The target was a DUF6143 family protein from Clostridium, possibly a single domain of it: MGNGSNAWAALVNPKNSGKDLFVNVFTISNFSSSTIKAEIWLNTRPPGNPAISSFVSPANTALCPPPKPKVLLEYVQSTHGIPCGGVNIYDRIVPPNTTIVSEEDGKFIIPAGGNFSLFLRSANNELINNNVAFGWWKKQVKF

The starting binder was a 113-residue nanobody: QVQLQESGGGLVQPGGSLRLSCAASGTTFSNRQMGWYRQAPGKERELVASIFTRDRTFYAESVEGRFTISRDNVKNTLYLQMNSLKPEDTAMYYCRDFRGQSWGQGTQVTVSS

Predicted structure:
Amino acid sequence: MGNGSNAWAALVNPKNSGKDLFVNVFTISNFSSSTIKAEIWLNTRPPGNPAISSFVSPANTALCPPPKPKVLLEYVQSTHGIPCGGVNIYDRIVPPNTTIVSEEDGKFIIPAGGNFSLFLRSANNELINNNVAFGWWKKQVKF
Amino acid sequence: QVQLQESGGGLVQPGGSLRLSCAASGTTFSNRQMGWYRQAPGKERELVASIFTRDRTFYAESVEGRFTISRDNVKNTLYLQMNSLKPEDTAMYYCRDFRGQSWGQGTQVTVSS
């Protein structure tokens, strides 16, 4: 377990999407025995090499001109890095065996090229076991 | 219906400064997410800076340290202070109310020696 104690999940609005992304809600479930500190960041550069969740990717982007970019869920399971750039807007404490729900109700609007990111760390620098979910909607940007 | 009007653009030499203003009518700016975008000829409109609830701010990397977004809730006015201007800052600058999806008409900034 030479893993870092930090994890990262971000709701990403790709460049040139033509859309604004409205964050509605997120949840964090802590299955660990230690407390998770969740830092909420806007438009930061995530540490490490993120993976992309298939639940938000377009179904057929590889062989034809792709559809307009959709919202992406990017994540890093383990990193020693910290957020770079952007703004930390608030923090949440997630006790062991607890799920928190944070209702945002579209208060934060993520433009194309931006992100809404959850940076998760163990209070005791232990490996964390968690689940994160996002609810969002999008709206076409009109000039 | 929110109406936005930008002003303060102009011609300036490299290294110079300008302060853009965006006056609103029909609503107040307090606690609203507002921003400045710019569009250079032949390029897509891009976010320059935004201000959120509790006056938290965000800047595009290309302008960080040089530009400052602020607002005056009494005058219902959004500002963009632009220092150390470079030729690549030349663009039409637009004020935006994110929630209302409203744009101003734009004010031209030209940085040329």

The site lay across strands and loops of the target, with an acidic Asp20, greasy side chains such as Leu42, Val87, Ile109 and Phe143, and backbone groups available for hydrogen bonds. The nanobody met it with all three CDR loops and some framework. Residues are numbered sequentially along each chain, not by an antibody scheme.

Every structure and binding outcome here was computed, and none was measured. Each candidate added mutations to the best design so far, called the reference, and was compared with it.

## Candidate 1: R56T

R56T against the reference was a predicted tie. In CDR2, Arg56 had rested against the target's Val87 and hydrogen-bonded to its Asn88 backbone. Threonine gave up that bond but touched both Val87 and Ile89, while the binder's Gln101 lost its hydrogen bonds to the target's Lys139 and Gln140. The gains and losses may have cancelled, and the starting design remained the reference.

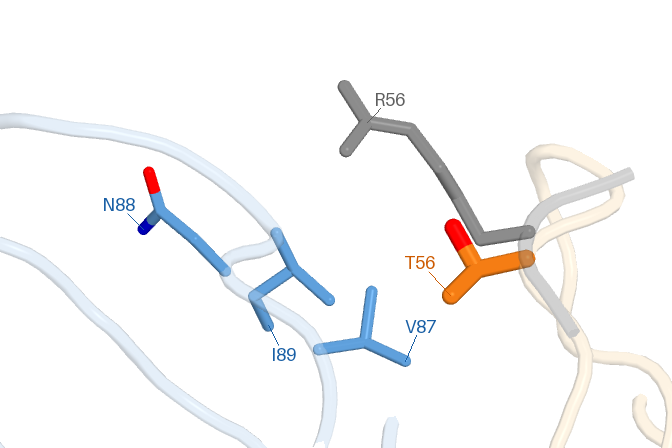
R56T beside Val87, Asn88 and Ile89, with the old side chain in gray, the new one in orange and the target's residues in blue. Dashes in these pictures mark polar contacts in a single prediction; the text counts only contacts that most of the models share.

## Candidate 2: R96W and Q101F

With R96W and Q101F, predicted binding was sharply diminished. In CDR3, Arg96 had formed a salt bridge with the target's Asp20, and Gln101 had hydrogen-bonded to its Lys139 and the Gln140 backbone. The aromatic replacements could not reproduce that polar chemistry. The candidate had no reliable placement on the target, and the loss could not be assigned to either mutation alone.

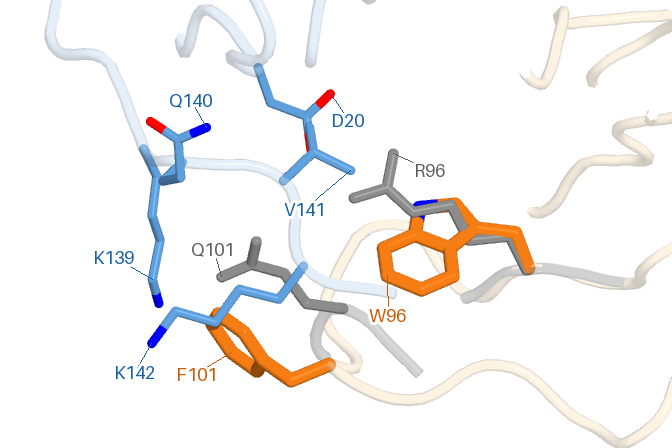
R96W and Q101F laid onto the reference's pose, near the target's Asp20, Lys139 and Gln140.

## Candidate 3: R96K

The R96K variant was expected to bind less tightly than the reference. Lysine kept the positive charge facing the target's Asp20, yet the binder's position became uncertain. Arginine reaches farther, and its flat guanidinium group can engage both oxygens of a carboxylate, so geometry probably mattered as well as charge.

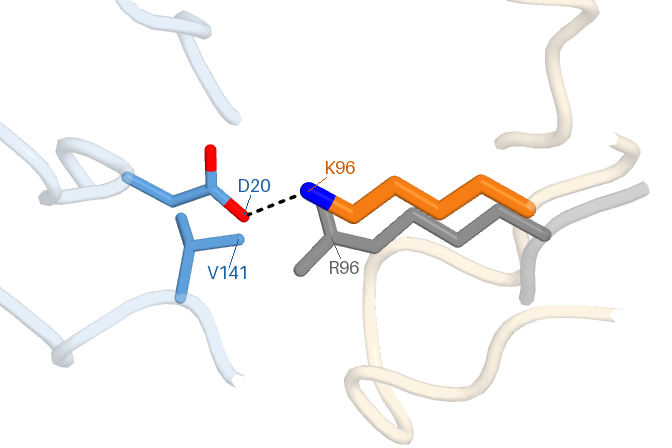
R96K with the target's Asp20 and Val141.

## Candidate 4: F58H and R96P

Our model estimated that F58H with R96P greatly weakened binding. Phe58 in CDR2 had lain against the target's Asn43 and Gly86, and histidine offered a smaller, more polar ring. Proline removed the charge that paired with the target's Asp20 and constrained the binder's backbone. No dependable complex emerged, and the histidine's own effect stayed unknown.

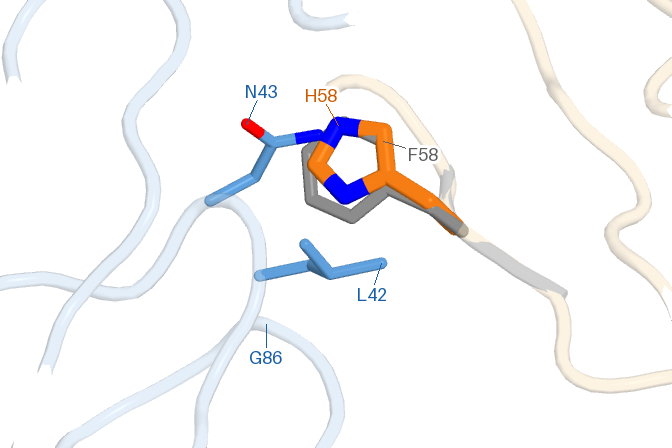
F58H laid onto the reference's pose, near the target's Leu42, Asn43 and Gly86.

## Candidate 5: Q33W

For the Q33W variant, predicted affinity declined steeply. Gln33 in CDR1 had both touched the target's Ile109 and hydrogen-bonded to its backbone. Tryptophan is much bulkier and lacks glutamine's flexible amide, so it may have crowded the spot while losing the bond. The resulting structure was too uncertain to confirm this.

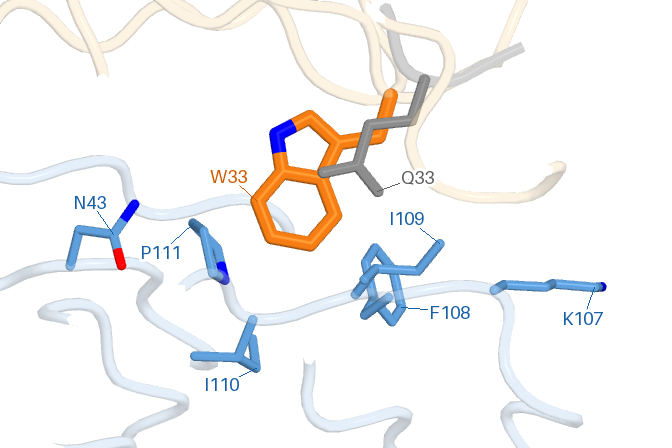
Q33W among target residues including Phe108, Ile109 and Pro111.

## Candidate 6: F98Y

Comparing F98Y with the reference, the predicted advantage went to the reference. Phe98 in CDR3 had made a hydrophobic contact with the target's Ile109. Tyrosine adds only a hydroxyl, but burying one without a hydrogen-bond partner is costly. That was a plausible explanation, though the candidate had no trustworthy pose to test it against.

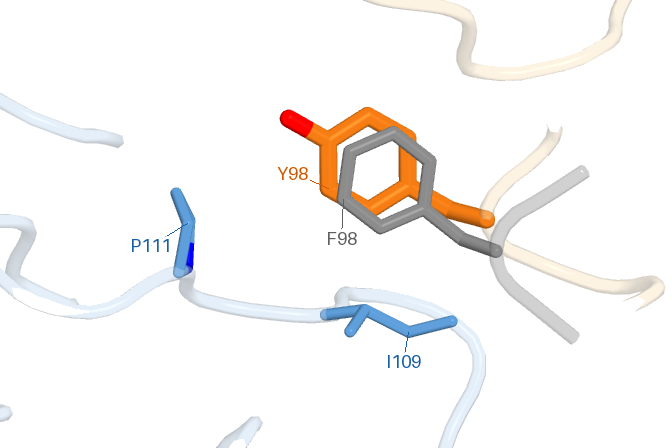
F98Y next to the target's Ile109 and Pro111.

## Candidate 7: R56I and F58W

With R56I and F58W, predicted binding was enhanced. Ile56 traded arginine's contacts with the target's Val87 and Asn88 for a hydrophobic one with Ile89. Trp58 kept the old ring's contacts with the target's Asn43 and Gly86 and extended to Val87. Elsewhere, the binder's Thr53 met the target's Phe108, and its Gln101 lost the hydrogen bond to Lys139.

Together, the new side chains seemed to cover the target's Val87 and Ile89 better, though neither was tested alone. Both were carried forward in the new reference.

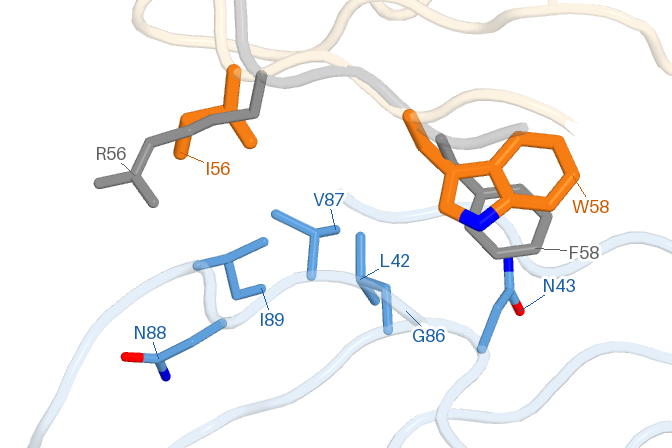
R56I and F58W against target residues including Asn43, Gly86, Val87 and Ile89.

## Candidate 8: R96D and F98W

The variant carrying R96D and F98W was expected to bind far less tightly than the reference. Aspartate put a negative charge where arginine had paired with the target's Asp20, inviting repulsion. Tryptophan enlarged the ring that had sat against the target's Ile109. Either could have disrupted the fit, and no convincing arrangement of the complex was found.

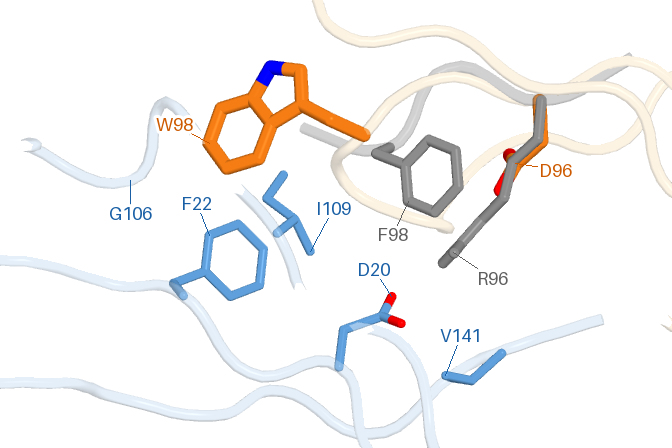
R96D and F98W laid onto the reference's pose, near target residues including Asp20 and Ile109.

## Candidate 9: R96S

The model estimated that R96S severely diminished binding. Serine is short and neutral, so it could not replace the salt bridge to the target's Asp20, and the binder no longer docked with confidence. With no added bulk or second mutation to blame, the result pointed to the loss of arginine itself.

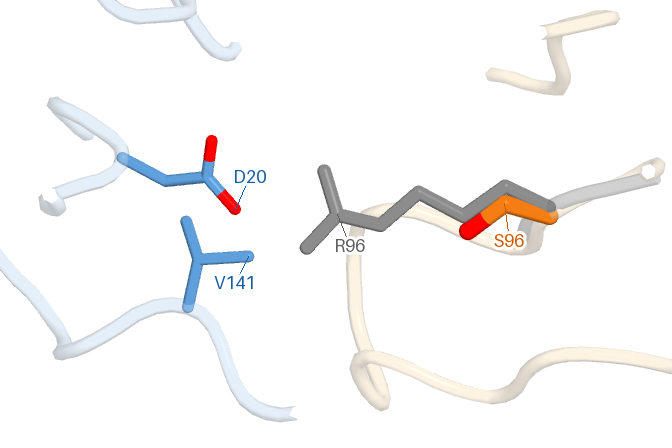
R96S laid onto the reference's pose, with the target's Asp20 and Val141.

## Candidate 10: Q33N

For Q33N, computed affinity fell a long way. Asparagine keeps glutamine's amide but is one carbon shorter, which may have left the backbone of the target's Ile109 out of reach. The pose was again unreliable. Since tryptophan had also fared badly here, the position appeared to need both glutamine's length and its chemistry.

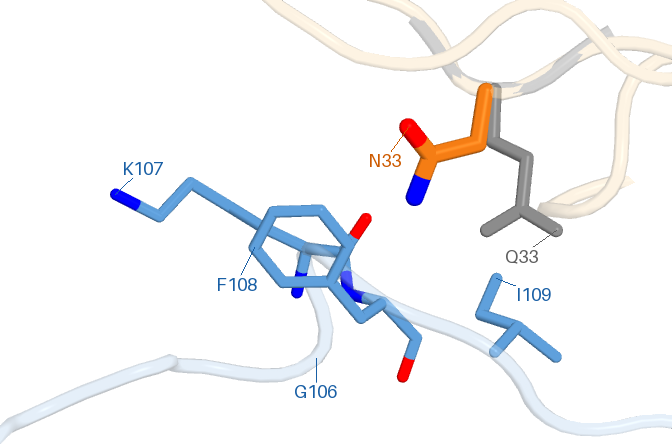
Q33N laid onto the reference's pose, near the target's Gly106, Lys107, Phe108 and Ile109.

## Candidate 11: T53W

T53W and the reference came out about level in predicted binding. Thr53 in CDR2 had touched the target's Phe108, whereas tryptophan lay against its Tyr90 and Lys107. The position evidently had room for a large ring, but exchanging one contact surface for another brought no clear benefit. Threonine stayed.

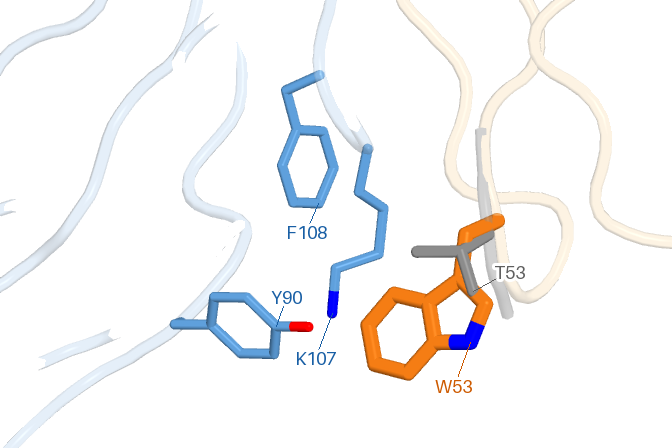
T53W with the target's Tyr90, Lys107 and Phe108.

## Candidate 12: F52Y and T53E

With F52Y and T53E, modelled binding was strengthened. In CDR2, Tyr52 kept phenylalanine's contacts with the target's Leu42 and Phe108. Glu53 still touched Phe108 and added a salt bridge to the target's Lys107, a pairing that neither threonine nor tryptophan could offer. That bridge was a likely contributor, but the tyrosine's share could not be separated out. Both mutations joined the reference.

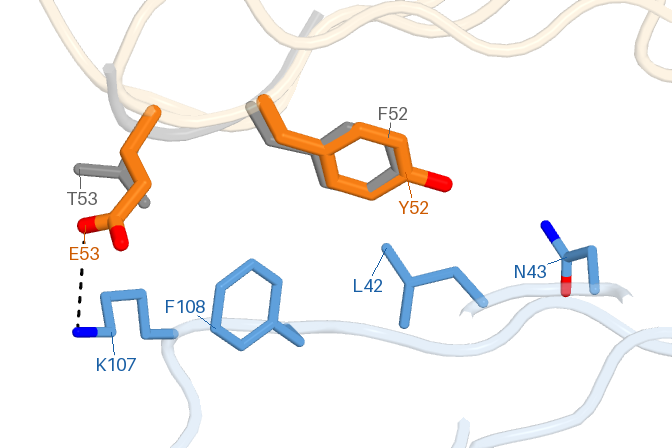
F52Y and T53E near the target's Leu42, Asn43, Lys107 and Phe108.

## Candidate 13: R54G and W58Y

The R54G and W58Y variant was predicted to bind more weakly than the reference. Arg54 in CDR2 had hydrogen-bonded to the backbone of the target's Ile89, while glycine made no lasting contact. Tyr58 still met the target's Asn43 and Gly86 but no longer reached Val87, and the binder's Glu53 slipped off Phe108. Both mutations thinned the contact with this part of the target, so either may have contributed.

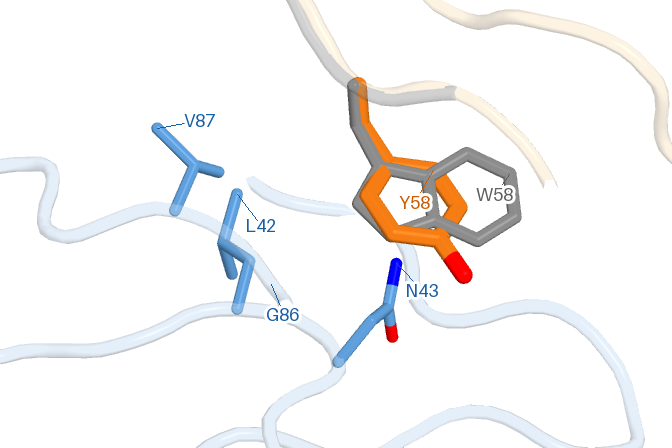
W58Y beside the target's Leu42, Asn43, Gly86 and Val87.

## Candidate 14: R96I and F98R

Our model estimated that R96I with F98R reduced binding by a wide margin. Ile96 had no stable contact, but Arg98 took over the salt bridge to the target's Asp20, while also touching Ile109 and hydrogen-bonding to its backbone.

Other contacts shifted too. The binder's Gln33 bonded to the target's Lys107 backbone, and framework residues Tyr37 and Leu47 met its Phe143 and Pro111, respectively. Meanwhile, the binder's Trp58 lost the target's Gly86 and Val87, and Glu53 lost Phe108. Reaching Asp20 from a different position may have pulled CDR2 out of place, and the new contacts did not compensate.

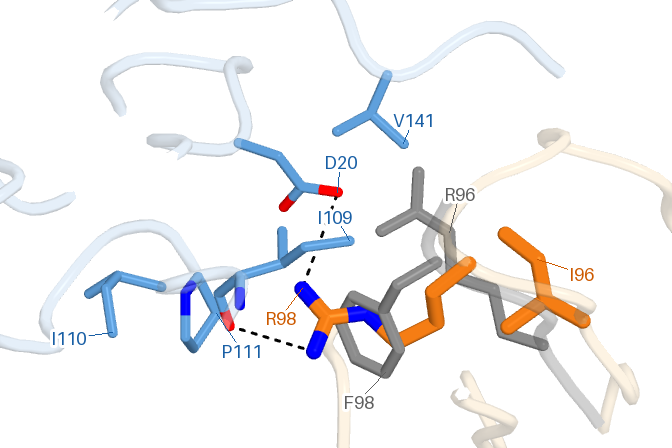
R96I and F98R with target residues including Asp20, Ile109 and Pro111.

## Candidate 15: R96I and R99L

For the variant with R96I and R99L, expected affinity dropped heavily. Hydrophobic side chains replaced the CDR3 arginines that had paired with the target's Asp20 and hydrogen-bonded to its Gly106 backbone. The binder's placement was left in doubt. Losing Arg96 could have been enough, so this said little about position 99.

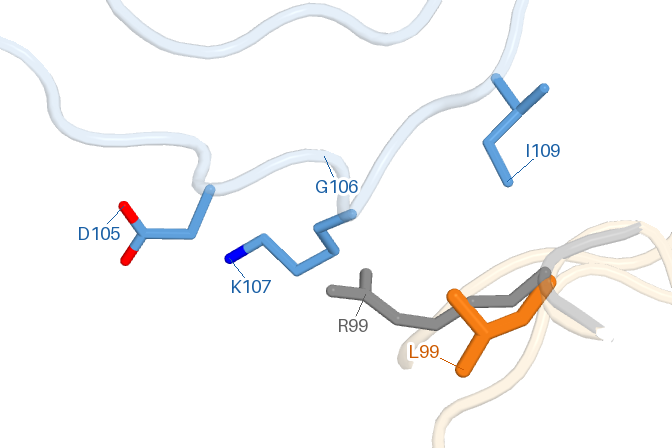
R99L laid onto the reference's pose, near the target's Asp105, Gly106, Lys107 and Ile109.

## Candidate 16: T57A

Between T57A and the reference, the predicted advantage went to the variant. Threonine and alanine at this CDR2 position both only grazed the target's Val87. Nearby, the binder's Tyr52 gained contact with the target's Ile89, and Glu53 lost contact with Phe108. The smaller side chain may have let the loop settle differently, but the contacts did not clearly explain the gain. The mutation was kept.

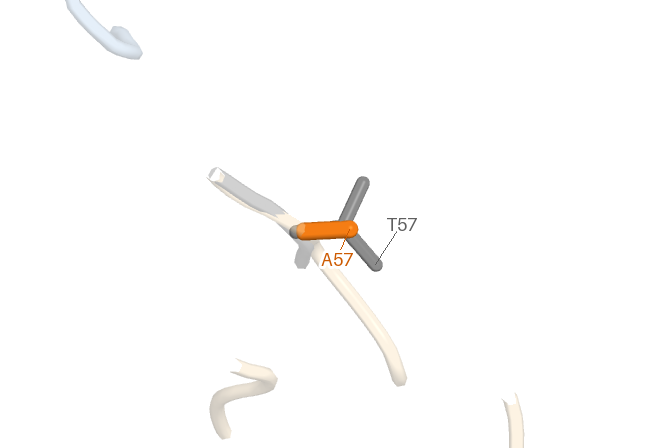
T57A, with no target residue close enough to be drawn.

## What the predictions favored

Candidate 16 was the best design overall: QVQLQESGGGLVQPGGSLRLSCAASGTTFSNRQMGWYRQAPGKERELVASIYERDIAWYAESVEGRFTISRDNVKNTLYLQMNSLKPEDTAMYYCRDFRGQSWGQGTQVTVSS

It carried F52Y, T53E, R56I, T57A and F58W, all in CDR2. It was predicted to bind far better than the starting design, with moderate confidence in the modelled interface.

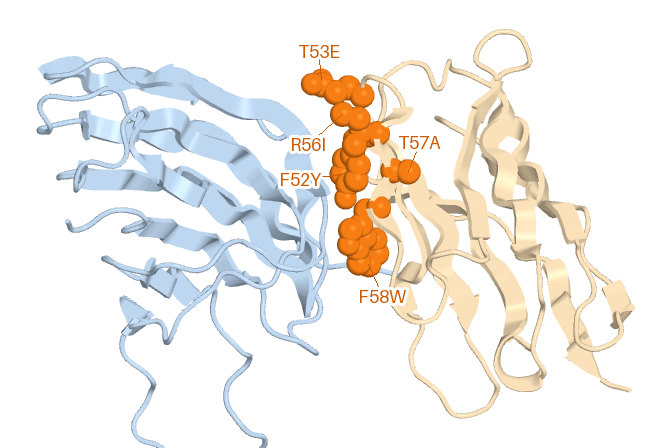
The final complex, with the target in pale blue, the binder in pale orange and the side chains that differ from the start as orange spheres.

The predictions favored keeping the binder's Arg96 opposite the target's Asp20, and its Gln33 and Phe98 against the target's Ile109. Even the close substitutes lysine, asparagine and tyrosine, respectively, lowered predicted binding. Arg99 against the target's Asp105 and Gly106 backbone, Gln101 against Lys139, and framework Arg45 and Trp103 against Phe143 also supported the final interface, though none was tested alone.

In CDR2, the predictions favored an aromatic ring at 52 against the target's Leu42, an acid at 53 facing Lys107, a branched hydrophobe at 56 over Val87 and Ile89, a small residue at 57, and tryptophan at 58 spanning Asn43, Gly86 and Val87. Apart from Ala57, these gains came in pairs, so individual credit remained uncertain. The changes to avoid were removing or relocating the charge at 96, resizing the side chains that met the target's Ile109, and trimming Arg54 and Trp58 together.